# Editing a nanobody against a KEOPS complex Pcc1-like subunit

The target, a Pcc1-like subunit from a Candidatus Bathyarchaeota archaeon: MGNSKMRAHAVVHLDFPSQKQSKIMLKALRPETRTMSARRSRVYIEGRGKTLIIRFEAEDTSALRASINSFLRWVFLTKTVLKSVDKFQFADK

The starting binder, a 124-residue nanobody: QVQLVESGGGLVQAGGSLRLSCAASRRLSRSIAVAWFRQAPGKEREFVAKISRVLRETTYGDSVKGRFTISRDNAEYLVYLQMDSLKPEDTAVYYCAAMEYGGWDDEPEEYDYWGQGTQVTVSS

This is the structural model for those sequences.
Amino acid sequence: MGNSKMRAHAVVHLDFPSQKQSKIMLKALRPETRTMSARRSRVYIEGRGKTLIIRFEAEDTSALRASINSFLRWVFLTKTVLKSVDKFQFADK
Amino acid sequence: QVQLVESGGGLVQAGGSLRLSCAASRRLSRSIAVAWFRQAPGKEREFVAKISRVLRETTYGDSVKGRFTISRDNAEYLVYLQMDSLKPEDTAVYYCAAMEYGGWDDEPEEYDYWGQGTQVTVSS
């Protein structure tokens, strides 16, 4: 069998205030991991307790950096949107 | 798209052992995790064990800790569940499942591919 093309990797840990928040974040981010996984890179996400563990694999360091930057930008956007929805959902009280 | 086929189920006496195998149609190196679940008649599907490449560890359901061991072969086409000290309450259909891109280990809806199941029956 030939060698793996994925010669670079990184693991990122994202901590959240609660397991509920980390699960909500994982469910929101999971579709994007499938979208961002491509020929030159793969993105995997798994939850444990209050932490999300994200593994990036890429052909080289350039593809790795691009993958990390793109996904973490998405993480920030998603977190901001979810905070906005939570405030709206509590407006009727 | 991966096909998973379980084997190794059967009838065994309490206190005995069985080894289940899950064969994948492609290398499982692309999967974030592979897990075993089980379902007894009239009960909900229960998490049994997981092996995760992201966490580089194994985890177990409380009812099987210390008795069951999950492992995978070097070629990454097979995942095993070694079941020791079997009890009648371990009787169930055992399912293999693979998680491609993300999820929580004890949530069946987080797994993308499933096998058809193999029956394990533990007689008293």

The site lay where helix meets sheet on the target. Ser22, Lys23, Leu26, Arg30 and Arg34 lined the helical side, while the strands supplied Tyr44 through Arg48 and Leu52 through Arg55. Numbering is sequential along each chain, with no antibody scheme applied.

All structures and binding effects here came from computation, and none was measured.

## Trial 1: Y101W and G102W

The Y101W, G102W variant was predicted to lower affinity relative to the start and was dropped. Both edits added bulk to CDR3, but neither design could be placed reliably on the target, so contacts offered no explanation.

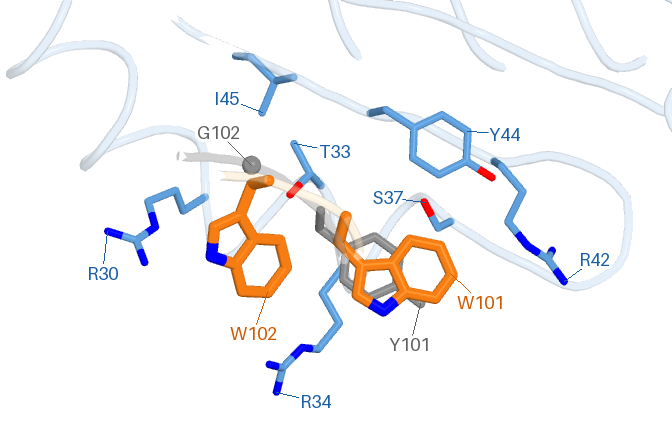
Y101W and G102W near target Arg30, Arg34 and Tyr44, with old side chains gray, new ones orange and target residues blue. Each close-up shows one of several predicted models, with close polar atoms joined by dashes; the text goes by what most predictions agree on, which may be fewer bonds.

## Trial 2: Y101D

When Y101D went into the starting binder, predicted affinity held about level, and the edit was not kept. Trading this CDR3 ring for a small acid left the binding geometry unresolved.

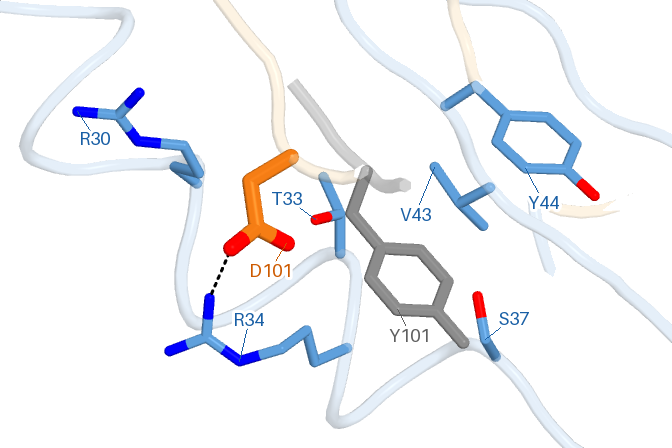
Y101D with target Arg30, Thr33, Arg34 and Tyr44.

## Trial 3: R53H and W104F

As far as predicted binding went, R53H with W104F was beneficial, and the pair became the best design so far. The binder now had a credible position on the target. In CDR2, His53 hydrogen-bonded to target Glu57. In CDR3, Phe104 settled among target Ser22, Lys23, Leu26, Gly47, Arg48 and Leu52.

Leucines and the hydrocarbon stems of lysine and arginine make good surroundings for a phenyl ring. Still, the edits arrived together, so neither could take sole credit.

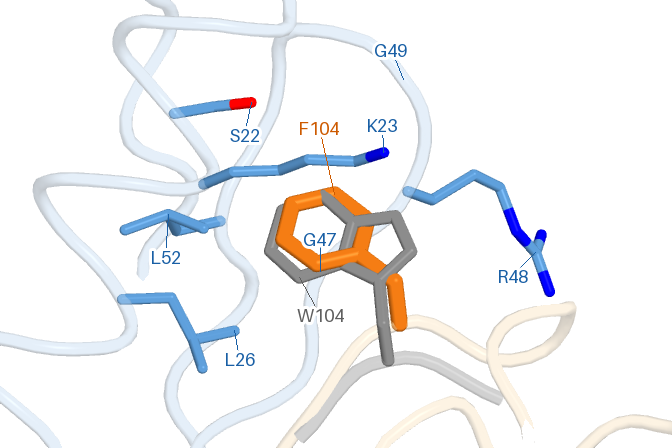
W104F with target Ser22, Lys23, Leu26, Gly47, Arg48 and Leu52.

## Trial 4: I32V

I32V was made in CDR1, and the computed outcome was an improvement, so it was carried forward. Isoleucine and valine both rested against target Tyr44 and Glu46, leaving the gain unexplained by contacts. Valine is one carbon smaller and may have fitted against the strand more comfortably.

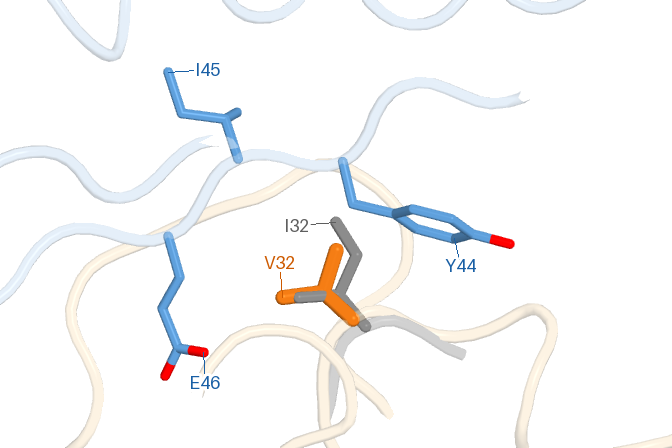
I32V beside target Tyr44, Ile45 and Glu46.

## Trial 5: D105L

D105L likely made a tighter binder, by prediction, and joined the best design so far. Asp105 in CDR3 had no lasting partner, whereas Leu105 lay against target Glu46. Binder Val32 and Leu55 lost their contact with that glutamate, and binder Lys50 lost its salt bridge to it.

The new packing, or the removal of a negative charge near a target acid, may have outweighed those losses.

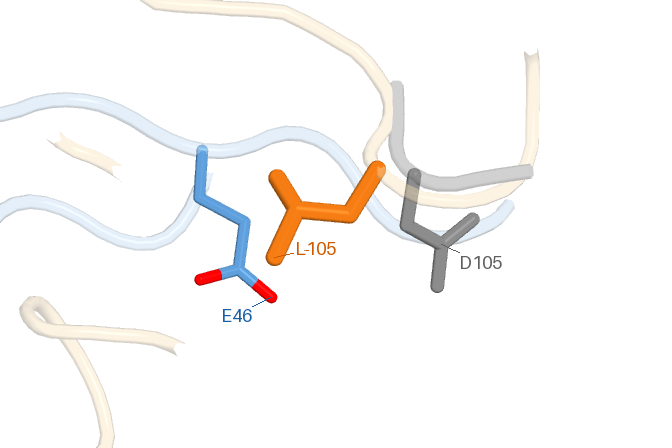
D105L beside target Glu46.

## Trial 6: Y101D

Against the target, Y101D had essentially no computed effect, and tyrosine stayed. Tyr101 had leaned on target Arg30 and Arg34. Asp101 still touched the first and formed a salt bridge with the second. That charge pairing may only have repaid the loss of the ring's surface and the cost of pulling water off a carboxylate.

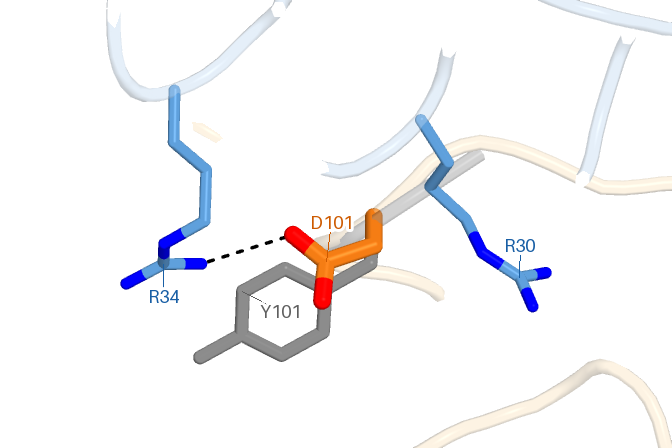
Y101D with target Arg30 and Arg34.

## Trial 7: L105N

The L105N variant came out as affinity-lowering in the prediction, so leucine remained. Asn105 kept the contact with target Glu46 and even added a hydrogen bond to it. Since the uncharged amide did worse, leucine probably offered useful nonpolar surface beyond simply removing the original charge.

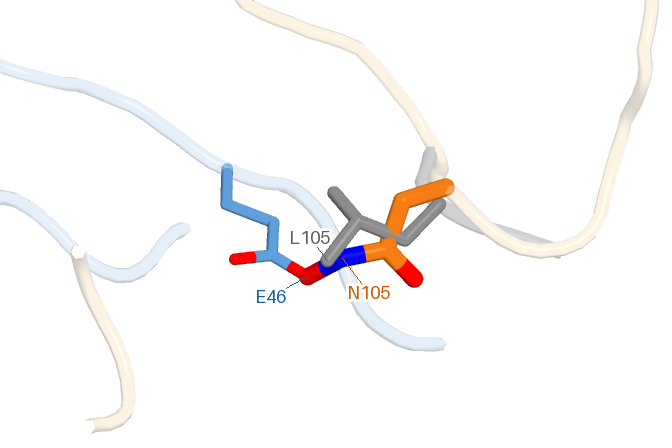
L105N next to target Glu46.

## Trial 8: F104T

When F104T was put into the binder, predicted affinity fell sharply, and the edit was discarded. In the best design so far, Phe104 touched target Ser22, Lys23 and Leu26 on the helix, and Gly47, Arg48 and Gly49 opposite. Thr104 only grazed Lys23, Leu26 and Gly47, apparently too short to fill the space between them.

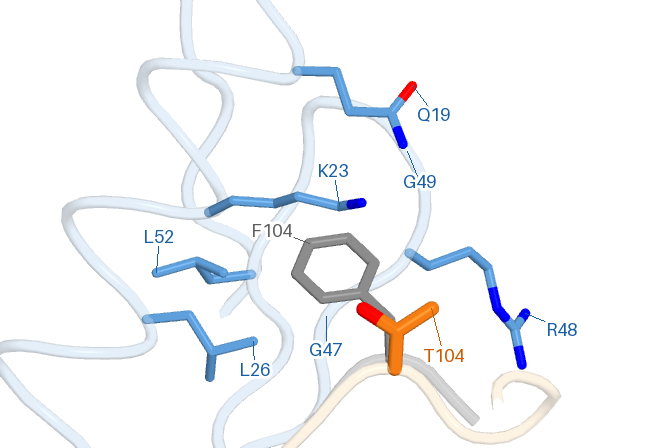
F104T among target Lys23, Leu26, Gly47 and Arg48.

## Trial 9: F104V

For modelled binding, F104V was detrimental, and phenylalanine stayed. Of the ring's contacts, Val104 retained only target Gly47. Valine resembles threonine in shape but is nonpolar, which may explain the milder loss. Hydrophobicity without reach seemed insufficient.

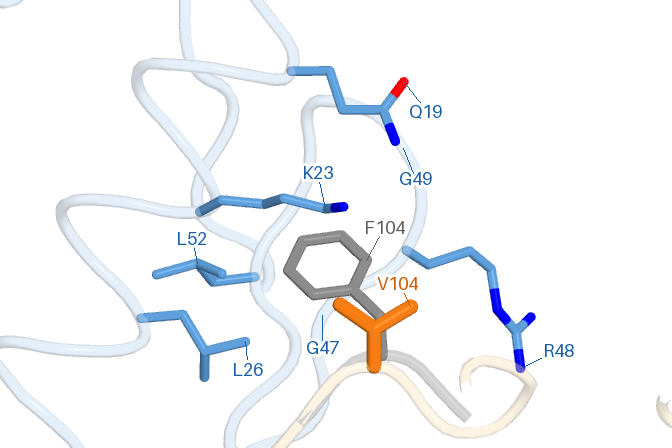
F104V with target Lys23, Leu26, Gly47 and Leu52.

## Trial 10: R56E

R56E was introduced in CDR2, with no real change in predicted binding, and was not retained. Binder Arg56 had sat against target Arg55 despite their like charges, and Glu56 turned that contact into a salt bridge. The contacts did not explain the flat result, though water may have screened both the repulsion and the attraction.

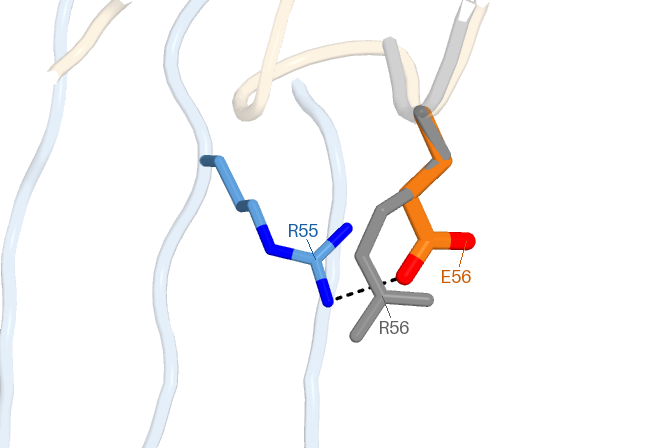
R56E beside target Arg55.

## Trial 11: F104Q

F104Q was expected to make a much looser binder than the best design so far and was set aside. Gln104 reached target Lys23, Leu26 and Gly47 but gave up the ring's contacts with Ser22, Arg48 and Gly49. A flexible, polar amide was presumably a poor substitute for a rigid, nonpolar face.

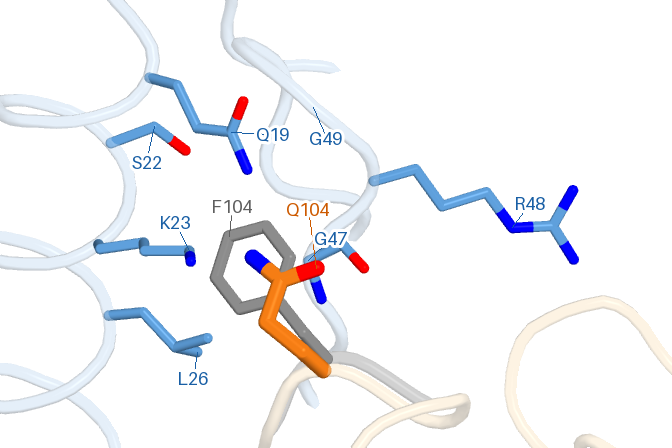
F104Q among target Ser22, Lys23, Leu26 and Gly47.

## Trial 12: H53R, R56S and Y101D

Taken together, H53R, R56S and Y101D had no clear effect on computed binding, and the set was not adopted. Arg53 kept histidine's contact with target Tyr44 but lost the hydrogen bond to target Glu57. Ser56 replaced the like-charge contact at target Arg55 with a hydrogen bond, and Asp101 again paired with target Arg34. Binder Arg30 was also no longer close to target Arg42.

The charges looked better matched, so gains and losses may have cancelled.

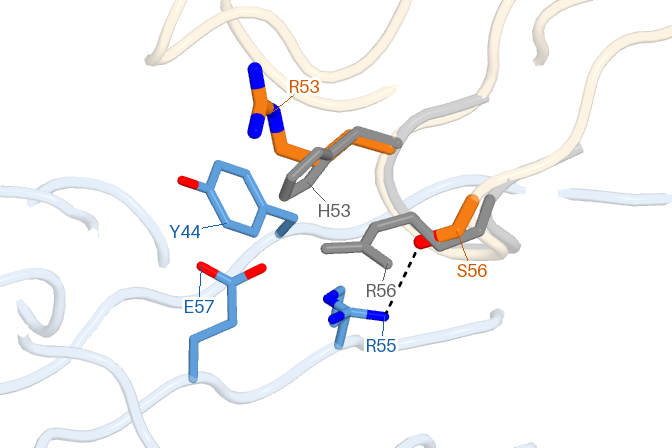
H53R and R56S with target Tyr44, Arg55 and Glu57.

## Trial 13: F104L

The F104L variant was predicted to be strongly affinity-lowering and was dropped. Leu104 held on to target Lys23 and Gly47 but lost Ser22, Leu26, Arg48 and Gly49. Leucine is both sizeable and greasy, so this suggested that the pocket favored the flat shape and reach of a ring.

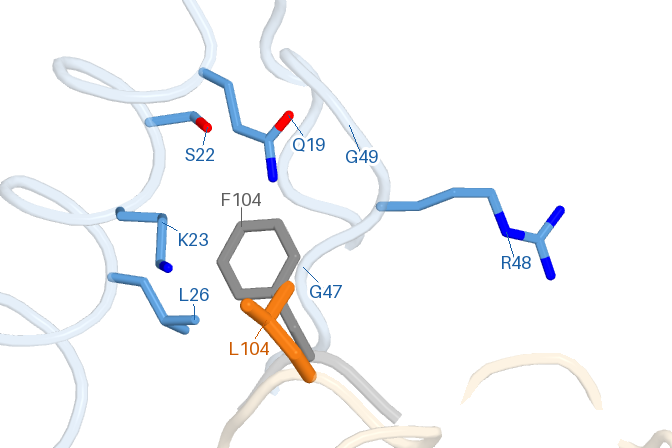
F104L among target Lys23, Leu26, Gly47 and Arg48.

## Trial 14: S52M and Y101K

With S52M and Y101K in the binder, computed affinity dropped steeply, and neither was kept. Met52 in CDR2 exchanged serine's hydrogen bond to target Glu46 for packing against Glu46 and Arg55. Nearby, binder Val54 and Leu55 left target Ile53 for target His9, Val54 also lost target Glu46, and binder Glu57 gained a salt bridge to target Arg55.

Lys101 only brushed target Arg30 and Arg34, where tyrosine had packed. Crowding in CDR2 and charge repulsion in CDR3 were both plausible causes, and the trial did not separate them.

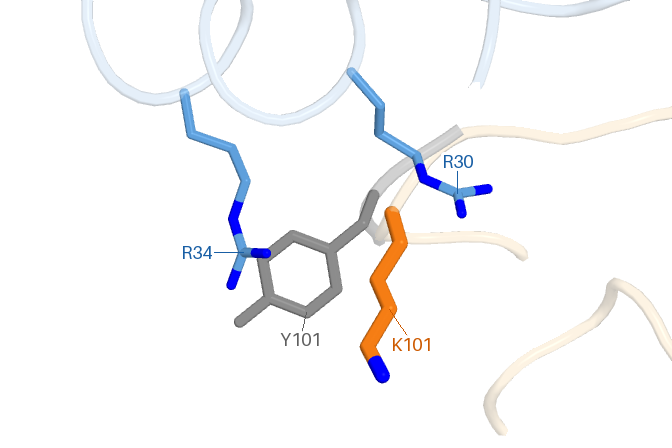
Y101K with target Arg30 and Arg34.

## Trial 15: R27M, Y101Q and F104T

In terms of predicted binding, combining R27M, Y101Q and F104T was highly detrimental, and the best design so far stood. Met27 in CDR1 lost arginine's contact with target Met1, while Gln101 preserved the packing against target Arg30 and Arg34. Thr104 made only glancing contact with target Lys23 and Gly47.

F104T alone had already caused a large decline and could have accounted for this one, so little could be inferred about the other edits.

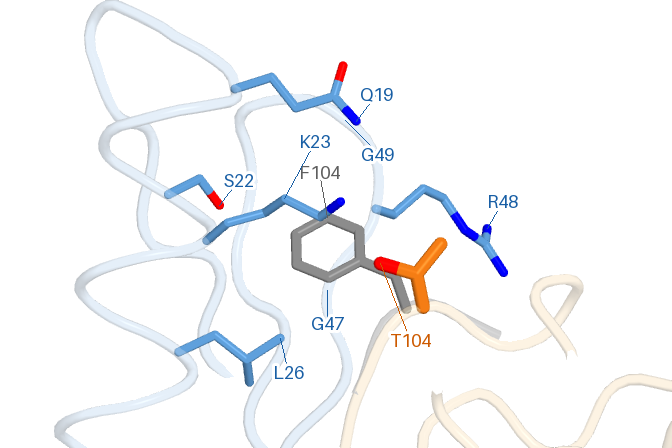
F104T with target Ser22, Lys23, Leu26 and Gly47.

## Trial 16: G103T

G103T was made in CDR3, and the modelled outcome was a large decline, so glycine stayed. Gly103 had formed a backbone-to-backbone hydrogen bond with target Gly47. With threonine, the binder could no longer be placed with confidence. A branched side chain may have blocked that close approach or disfavored the loop shape it required.

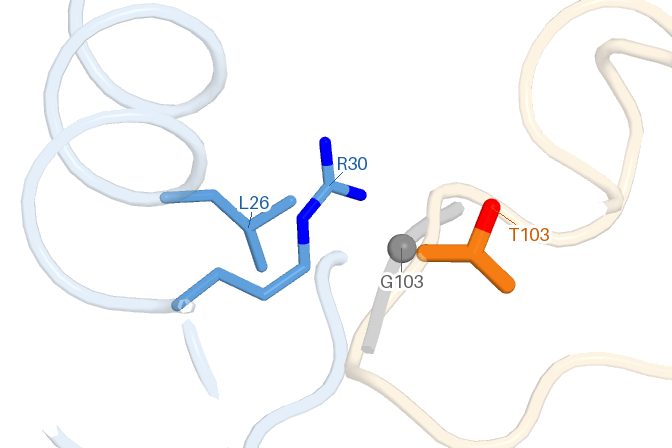
G103T near target Leu26 and Arg30.

## Trial 17: V32A, H53R and F104W

V32A, H53R and F104W together gave what was predicted to be a looser binder, and were not carried forward. Ala32 still touched target Tyr44. So did Arg53, which traded histidine's hydrogen bond to target Glu57 for a salt bridge but came near the positive target Arg55. Trp104 kept most of phenylalanine's contacts, losing target Leu26.

The larger ring may have fitted less well, but any of the edits could have contributed.

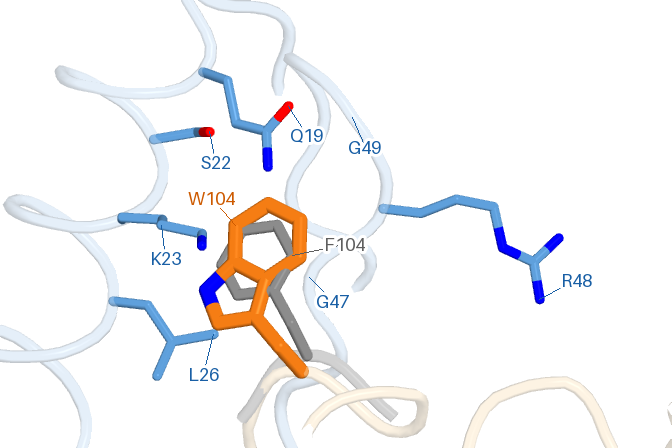
F104W among target Ser22, Lys23, Leu26 and Arg48.

## Trial 18: H53R, Y101D and D112V

Against the target, H53R, Y101D and D112V were computed to be favorable, and the combination became the best design so far. Arg53 gave up the hydrogen bond to target Glu57 and made one to target Tyr44, against which it still packed. Asp101 touched target Arg30 and formed its salt bridge with target Arg34. Binder Arg30 gained contact with target Arg34 and lost its like-charge approach to target Arg42.

Position 112 in CDR3 made no persistent target contact before or after. The other two edits had been neutral alongside R56S, so Val112 may have acted indirectly through loop shape, or keeping binder Arg56 may have mattered. No variant isolated either possibility.

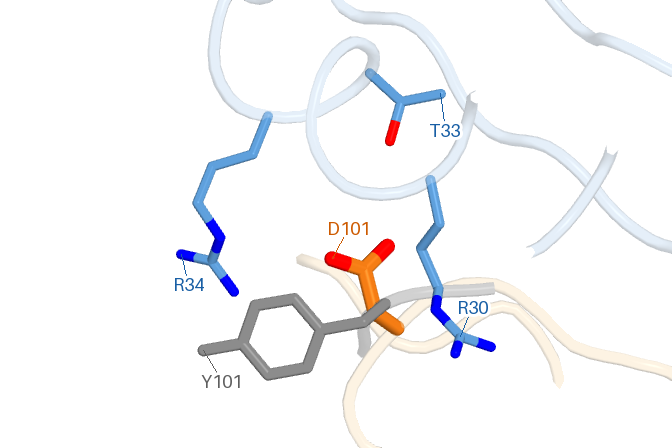
Y101D with target Arg30, Thr33 and Arg34.

## Trial 19: R30I

When R30I was put into CDR1, predicted affinity fell a long way, and arginine was retained. Binder Arg30 had hydrogen-bonded to target Thr33, Ser37 and the backbone of Val43, while lying against target Arg34 and Tyr44. Ile30 made no stable contact.

Isoleucine has neither arginine's reach nor its side-chain hydrogen-bond donors. That network was apparently worth far more than relief from the like charge of target Arg34.

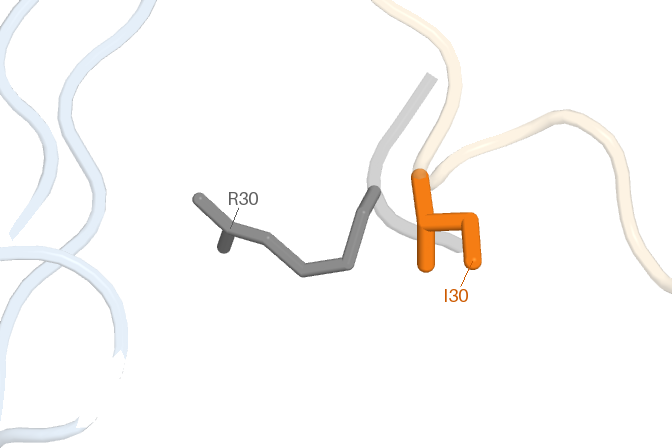
R30I, with the old binder laid onto the new pose and no target residue close enough to draw.

## The overall best design

The design from trial 18 was the overall best: QVQLVESGGGLVQAGGSLRLSCAASRRLSRSVAVAWFRQAPGKEREFVAKISRVLRETTYGDSVKGRFTISRDNAEYLVYLQMDSLKPEDTAVYYCAAMEDGGFLDEPEEYVYWGQGTQVTVSS

It differed from the start by I32V, Y101D, W104F, D105L and D112V, with position 53 back at arginine. It was predicted to bind far better than the start, through a confidently modelled interface.

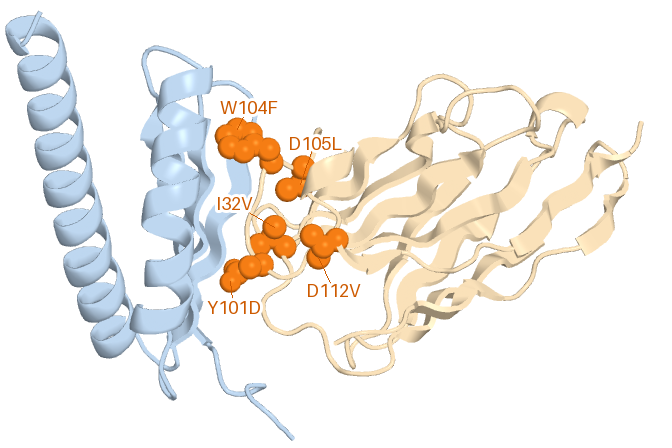
The whole final complex, with the target pale blue, the binder pale orange and side chains that differ from the start as orange spheres.

## What this target wants from a binder

The predictions most clearly favored phenylalanine at binder position 104, between the target's helix and strand. They also favored glycine at 103 and nonpolar leucine at 105, both of which made backbone hydrogen bonds with target Gly47 in the final model. In CDR1, they favored a long, hydrogen-bonding arginine at 30 and a compact valine at 32 against target Tyr44.

In CDR2, binder Ser52 and Arg53 hydrogen-bonded to target Glu46 and Tyr44 respectively, while binder Val54 and Leu55 covered the strands. Binder acids met the target's bases: Glu57 with Arg48, Glu100 and Asp101 with Arg34, and Glu107 with Lys23. Adding a salt bridge at 56 or 101 alone, however, brought no predicted gain.

The predictions argued against nonaromatic replacements at 104, threonine at 103, a small polar or acidic residue at 105, and isoleucine at 30. Methionine at 52, lysine at 101 and tryptophan at 101, 102 or 104 also appeared in poorer designs, though only alongside other edits.